# Fitting a helical minibinder to H/ACA ribonucleoprotein complex subunit 2

How does a small protein cover a patch of exposed leucines while also satisfying the acidic and polar groups around it? That was the problem posed by this mostly helical site on H/ACA ribonucleoprotein complex subunit 2, from the leotiomyceta fungi.

Here is the target sequence: MADQSAAWPLADDALQQEILDLVQQCQHYRQLKKGANEATKTLNRGVSELIILAADTNPLSIVLHLPLLSEDKNVPYVYVKSKTALGRACGVSRAVIAASITSNEGSELAGPIRALRDKIERLAI

And here is the starting minibinder, 65 residues with three helices: EEEEEEEEEEGGLSARRRRLRRRLEILIRNPDEMRRVAVQAGVSAEEFYRMYYRQVRKIRRRIAQ

Predicted structure:
Amino acid sequence: MADQSAAWPLADDALQQEILDLVQQCQHYRQLKKGANEATKTLNRGVSELIILAADTNPLSIVLHLPLLSEDKNVPYVYVKSKTALGRACGVSRAVIAASITSNEGSELAGPIRALRDKIERLAI
Amino acid sequence: EEEEEEEEEEGGLSARRRRLRRRLEILIRNPDEMRRVAVQAGVSAEEFYRMYYRQVRKIRRRIAQ
């Protein structure tokens, strides 16, 4: 069972759907890395625009370094409620506990990504 | 009992402060487990503790605000 008090900020249902829709688009445009290790690498390399985590990760401790690293790198992060929903948005049949939306200078998704980051940053204040 | 009106007006700040305290409690409960996973993902132990203590200090400051 996820430790809900540590899973902050948690997206409500409407925001979660926006996040999952964008994740699916980013997968299509090859602007997505899946998994906690791959997400960590994108943060270390400075190419991550947004980190998405699953609040029902068990134990939650296996993703808790990502908020720390995201804060250190000044990258927004947010939890969605379901790792299986995140997996489906990522285009895989397995659960995904963490994903990273990556930078692309020429991407048609730059506007939507910026808008979602702004919403998420307001949650964190 | 006579303090309910003041607490209700500040309920949003009080709720934010309670969330921050819970986040702090989770962070300090088992930092070595978090470190172990971070190291497996390629974050050095030294880098992990630097980020960890910076975040703990940040949260404490926000609770005091």
């Amino acid at each position: 069972m996820a430790d809900q008090s540590a899973a902050w900020p948690l997206a409500d249902d409407a925001l979660q759907q926006e996040i999952l829709d964008l994740v699916q688009q980013c997968q299509h445009y090859r602007q997505l890395k899946k998994g906690a290790n791959e997400a960590t690498k994108t943060l270390n390399r400075g190419v991550s625009e947004l980190i998405i985590l699953a609040a029902d990760t068990n134990p939650l401790s296996i993703v808790l370094h990502l908020p720390l690293l995201s804060e250190d790198k000044n990258v927004p992060y947010v939890y969605v409620k379901s790792k299986t929903a995140l997996g489906r948005a990522c285009g895989v049949s397995r659960a995904v506990i963490a994903a990273s939306i990556t930078s692309n200078e020429g991407s048609e998704l730059a506007g939507p990504i910026r808008a979602l980051r702004d919403k998420i940053e307001r949650l964190a204040i | 009992e006579e303090e309910e009106e003041e607490e209700e007006e500040e309920g949003g700040l009080s709720a934010r402060r309670r969330r921050l305290r819970r986040r702090l409690e989770i962070l300090i409960r088992n930092p070595d487990e978090m470190r172990r996973v971070a190291v497996q993902a390629g974050v050095s132990a030294e880098e992990f503790y630097r980020m960890y203590y910076r975040q703990v200090r940040k949260i404490r400051r926000r609770i005091a605000q």

All structures and binding effects here are computed predictions, not measurements, and may be mistaken.

At the start, the binder's first helix lay against target residues D3, S5, A6 and W8. Its second covered the target's S61, I62, L64 and H65, and its third met the target's L68 and L69 and their acidic neighbours, E71 and D72. We will compare each variant of the binder with the baseline, meaning the best design up to that point.

## 1. E47T

With E47T, predicted binding was weaker. This third-helix glutamate had only grazed the target's N44 and L69, and the threonine variant could not be placed reliably. Such marginal contacts did not explain the loss.

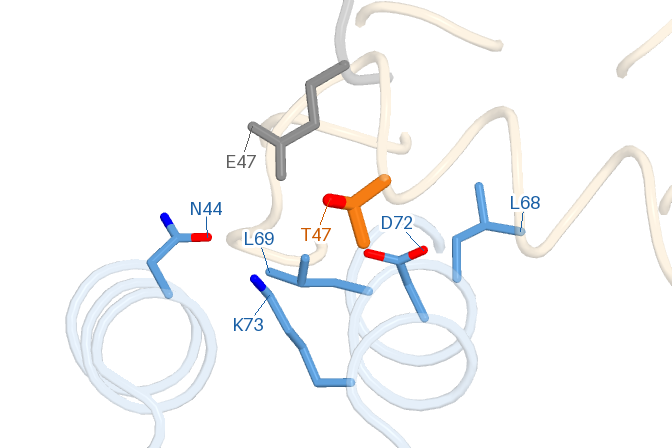
E47T laid onto the earlier pose near target N44, L69 and D72, with the old side chain gray, the new one orange and target residues blue. Only one of the repeated predictions is pictured each time, with dashes for its possible hydrogen bonds; the text follows the consensus of the predictions, so the two can differ.

## 2. A41T/F48I

The pair A41T/F48I decreased predicted affinity. Binder A41 had rested against target N37 and T40, and binder F48 against target L68, but the variant had no dependable pose. Threonine may have crowded a small space, or isoleucine may have lacked the ring's reach; the two effects could not be separated.

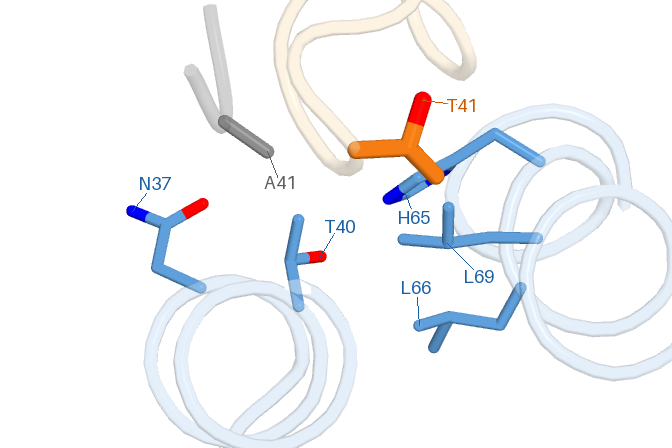
A41T laid onto the earlier pose beside target N37, T40 and H65.

## 3. R54N

R54N weakened predicted binding. The arginine had formed a salt bridge from the third helix to target D72, and with asparagine the binder's placement became uncertain. A short, neutral amide probably suited this acidic edge less well than a long, positive side chain.

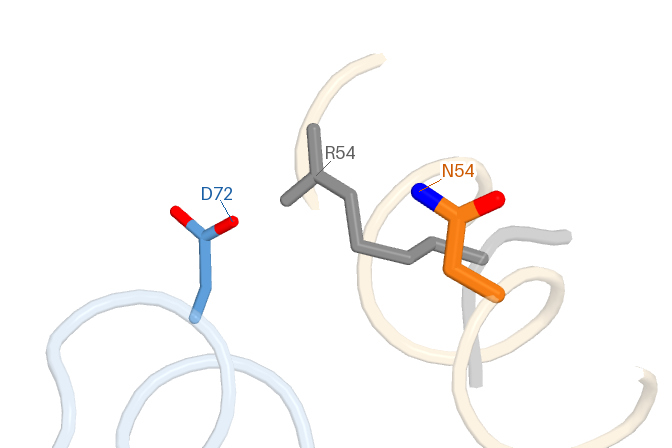
R54N laid onto the earlier pose next to target D72.

## 4. Y52I

For Y52I, predicted affinity decreased. The tyrosine had leaned on target L68, whereas no reliable contacts could be assigned to the isoleucine. Perhaps a broad ring covered that leucine in a way that a shorter, branched side chain could not.

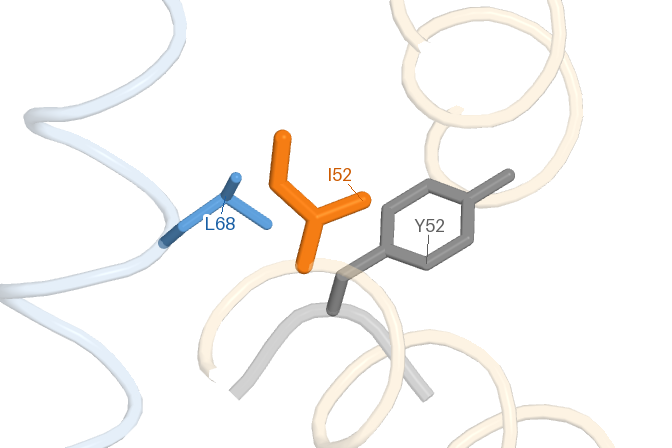
Y52I beside target L68.

## 5. Q55I

Q55I gave weaker predicted binding. The glutamine had lain across target L68 and E71, where hydrophobic surface meets charge, and the variant found no convincing arrangement. Simply making this position more hydrophobic was apparently not enough.

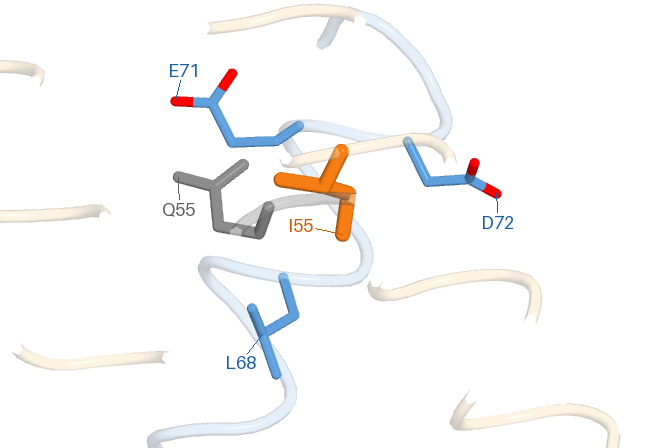
Q55I with target L68, E71 and D72.

## 6. Q55M

Q55M gave much stronger predicted binding and became the baseline. Methionine touched the same target residues as glutamine, L68 and E71, so the gain did not come from new partners at this position.

Think instead about shape. Isoleucine branches right next to the backbone, while methionine is unbranched and flexible, with roughly glutamine's reach. It plausibly preserved that reach while giving the target's leucine a more hydrophobic neighbour.

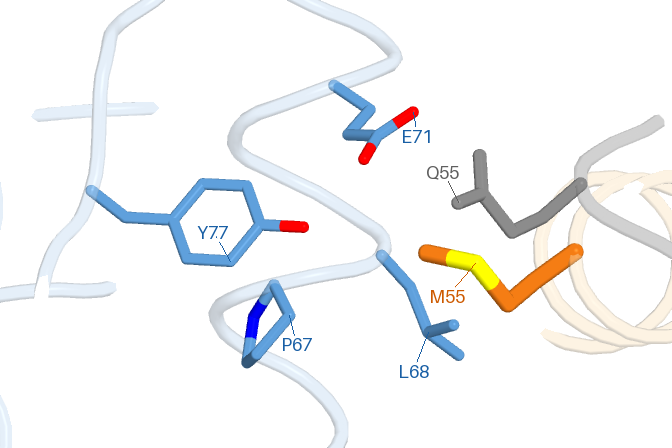
Q55M among target P67, L68, E71 and Y77.

## 7. M34I

After M34I, predicted affinity decreased sharply. This second-helix methionine had sat against the target's leucine patch around L64, and its replacement left the pose unresolved. The two side chains are similar in size and both hydrophobic, which suggested that reach and flexibility mattered here too.

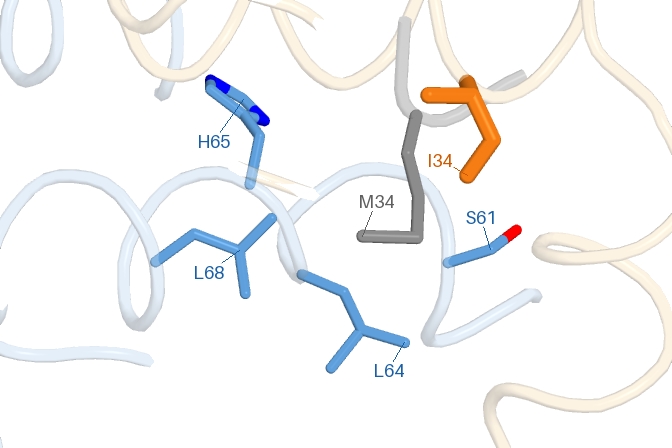
M34I laid onto the earlier pose near target S61, L64, H65 and L68.

## 8. E33L

E33L made predicted binding far weaker. The glutamate had hydrogen-bonded to target S61 while touching target I62; with leucine, no trustworthy complex emerged. Leucine offers hydrophobic surface, but its side chain cannot accept a hydrogen bond, a likely reason for the loss.

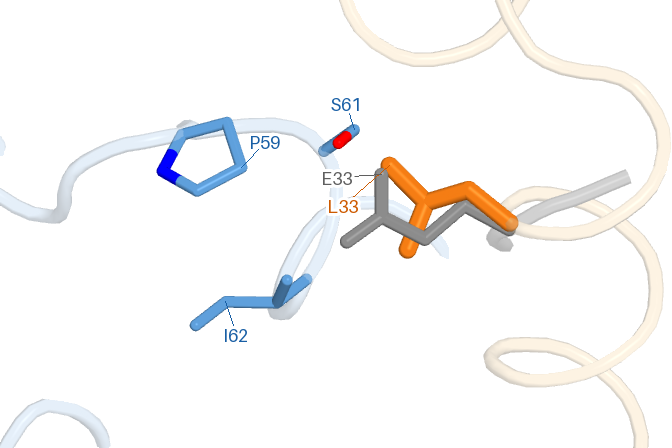
E33L laid onto the earlier pose beside target P59, S61 and I62.

## 9. M51L/R54K

Together, M51L/R54K increased predicted affinity, and both joined Q55M in the baseline. Leucine kept methionine's contacts with target L68, L69 and D72, and lysine kept the salt bridge to that aspartate. Elsewhere, binder R22 gained a hydrogen bond to target S5.

Notice that lysine preserved the charge that asparagine had removed. Leucine may also have fitted more snugly, but neither mutation was tested alone, so neither could claim the credit.

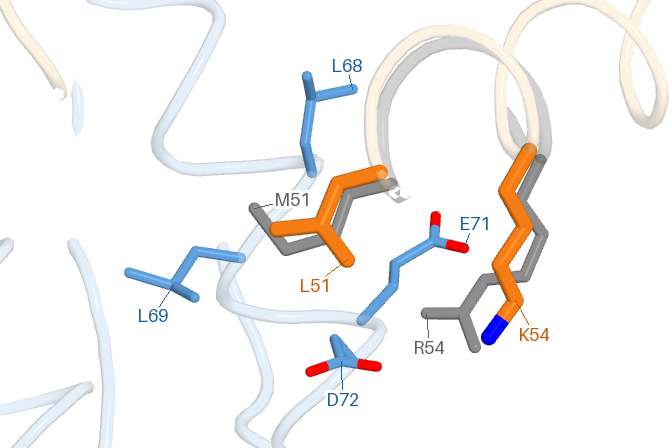
M51L/R54K facing target L68, L69, E71 and D72.

## 10. R23M

With R23M, predicted binding was much weaker. The first-helix arginine had touched target A6 and W8, and methionine held on to only the tryptophan. The binder also moved, and its E33 lost the hydrogen bond to target S61. Arginine's length and flat, charged tip, which generally pairs well with aromatic rings, may have helped keep the binder aligned.

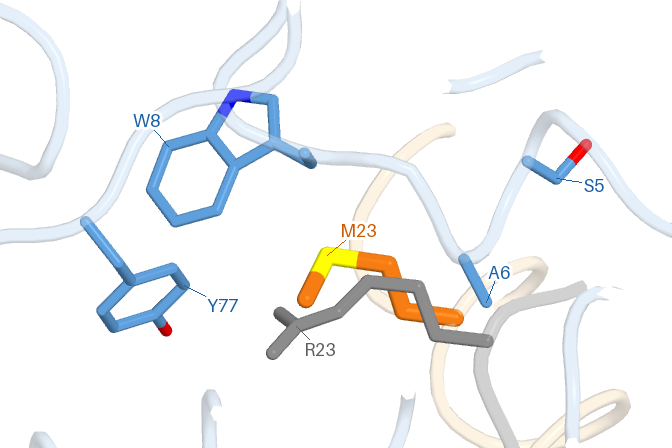
R23M near target S5, A6, W8 and Y77.

## 11. R23Y/M55I

R23Y/M55I brought a large decrease in predicted affinity. In the baseline, binder R23 met target A6 and W8, and binder M55 met target L68 and E71. The variant could not be positioned with any certainty. Either mutation might have been responsible, since replacing that arginine and putting isoleucine at 55 had each been unfavorable before.

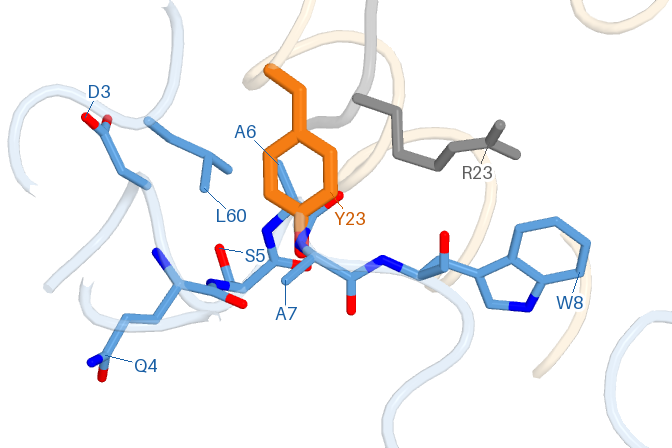
R23Y laid onto the earlier pose near target S5, A6 and W8.

## 12. E1S

E1S strengthened predicted binding and was carried into the baseline. Neither glutamate nor serine at this end of the binder made a lasting contact with the target. Meanwhile, binder R22 lost its hydrogen bond to target S5, and binder K54 its salt bridge to target D72. The contacts did not account for the gain, though they suggested that those two links were dispensable.

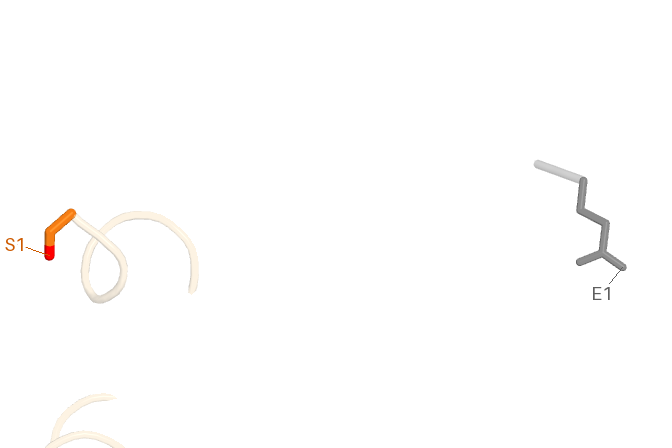
E1S with the old binder laid onto the new pose and no target residue close enough to draw.

## 13. N30D/V43I

The loop mutations N30D/V43I left predicted affinity essentially unchanged and were not kept. Binder position 30 had no consistent target partner in either form. At 43, valine had brushed target T40, N44 and L69, while isoleucine settled against T40.

The two polar links lost with E1S returned, but binder I26 and L27 let go of target L64, and binder V37 of target H65. These gains and losses may have cancelled.

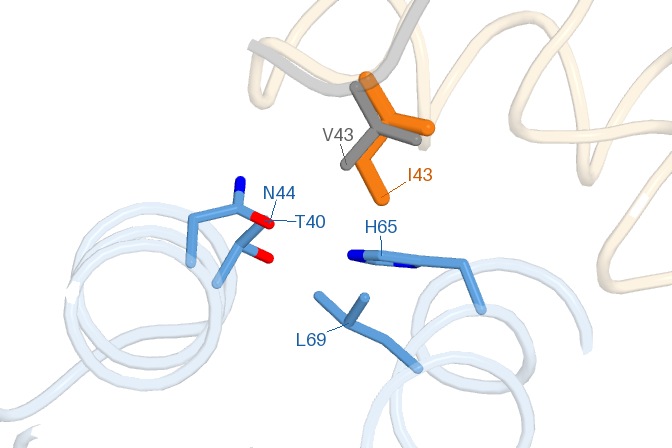
V43I with target T40, N44, H65 and L69.

## 14. A38S

A38S greatly weakened predicted binding. The alanine's methyl group had been tucked against target H65, whereas serine found no stable partner. The binder shifted: its I26 left target A6 and L64, and its L27 also left L64. New contacts, from binder L24 to target L64 and L68 and from binder V37 to target S61, did not compensate. One added hydroxyl may have been costly to bury in such close quarters.

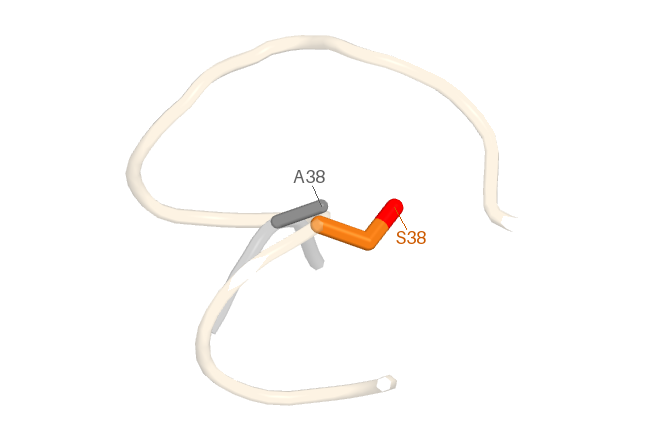
A38S with the old binder laid onto the new pose and no target residue within drawing range.

## 15. M55R

With M55R, predicted affinity decreased steeply. Methionine had spanned target L68 and E71, and the arginine variant lacked a well-defined pose. You might have expected a salt bridge to that glutamate. Yet methionine outperformed glutamine, isoleucine and arginine here, which pointed to flexible, hydrophobic coverage of the leucine as the greater need.

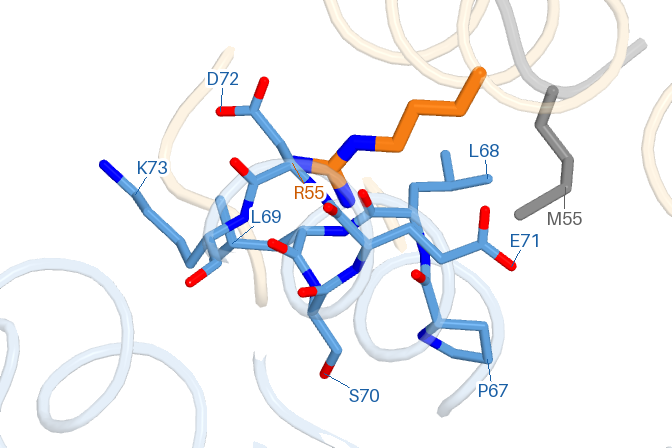
M55R laid onto the earlier pose near target L68, E71 and D72.

## 16. I26V

I26V led to far weaker predicted binding. Isoleucine had bridged target D3, A6 and L64, while valine, one carbon smaller, held no steady contact. As the binder moved, its L27 lost target L64, and its M34 lost target S61 and L64. Binder R16 picked up target W8 and Y77 and a salt bridge to target E71, without making up the difference. The extra carbon probably helped tie two stretches of the target into one binding surface.

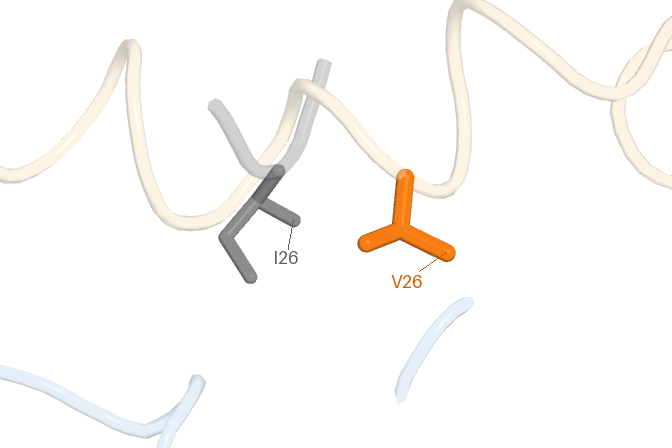
I26V with the old binder laid onto the new pose and no target residue near enough to show.

## What this target wants from a binder

The best design was variant 12, carrying E1S/M51L/R54K/Q55M. Its predicted binding was much stronger than that of the starting design, and its interface was modelled with confidence.

Here is its sequence: SEEEEEEEEEGGLSARRRRLRRRLEILIRNPDEMRRVAVQAGVSAEEFYRLYYKMVRKIRRRIAQ

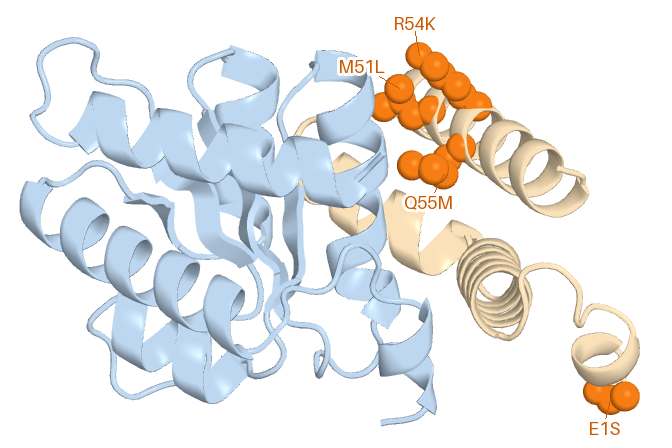
The whole final complex, with the target pale blue, the binder pale orange and the side chains of E1S/M51L/R54K/Q55M as orange spheres.

So what should you take away? The predictions favored a hydrophobic centre with particular shapes. Against target L64, that meant isoleucine at binder position 26 and methionine at 34; against target H65, a small alanine at 38. Around target L68, it meant methionine at 55, the largest isolated gain, alongside binder F48 and L51, which were changed only in pairs. Tyrosine was preferred to isoleucine at 52, although it was not among the final contacts.

At the rim, the predictions favored glutamate at binder position 33 for target S61, arginine at 23 beside target W8, and a positive side chain at 54. In the final model, binder R29, R50 and K58 paired with target D3, D72 and E71, respectively, though none was varied.

They argued against branching next to the backbone at binder positions 34 and 55, shortening 26, adding a hydroxyl at 38, putting arginine at 55, and removing the charged groups at 23, 33, 47 or 54. At this site, even a single carbon or oxygen could change predicted binding greatly.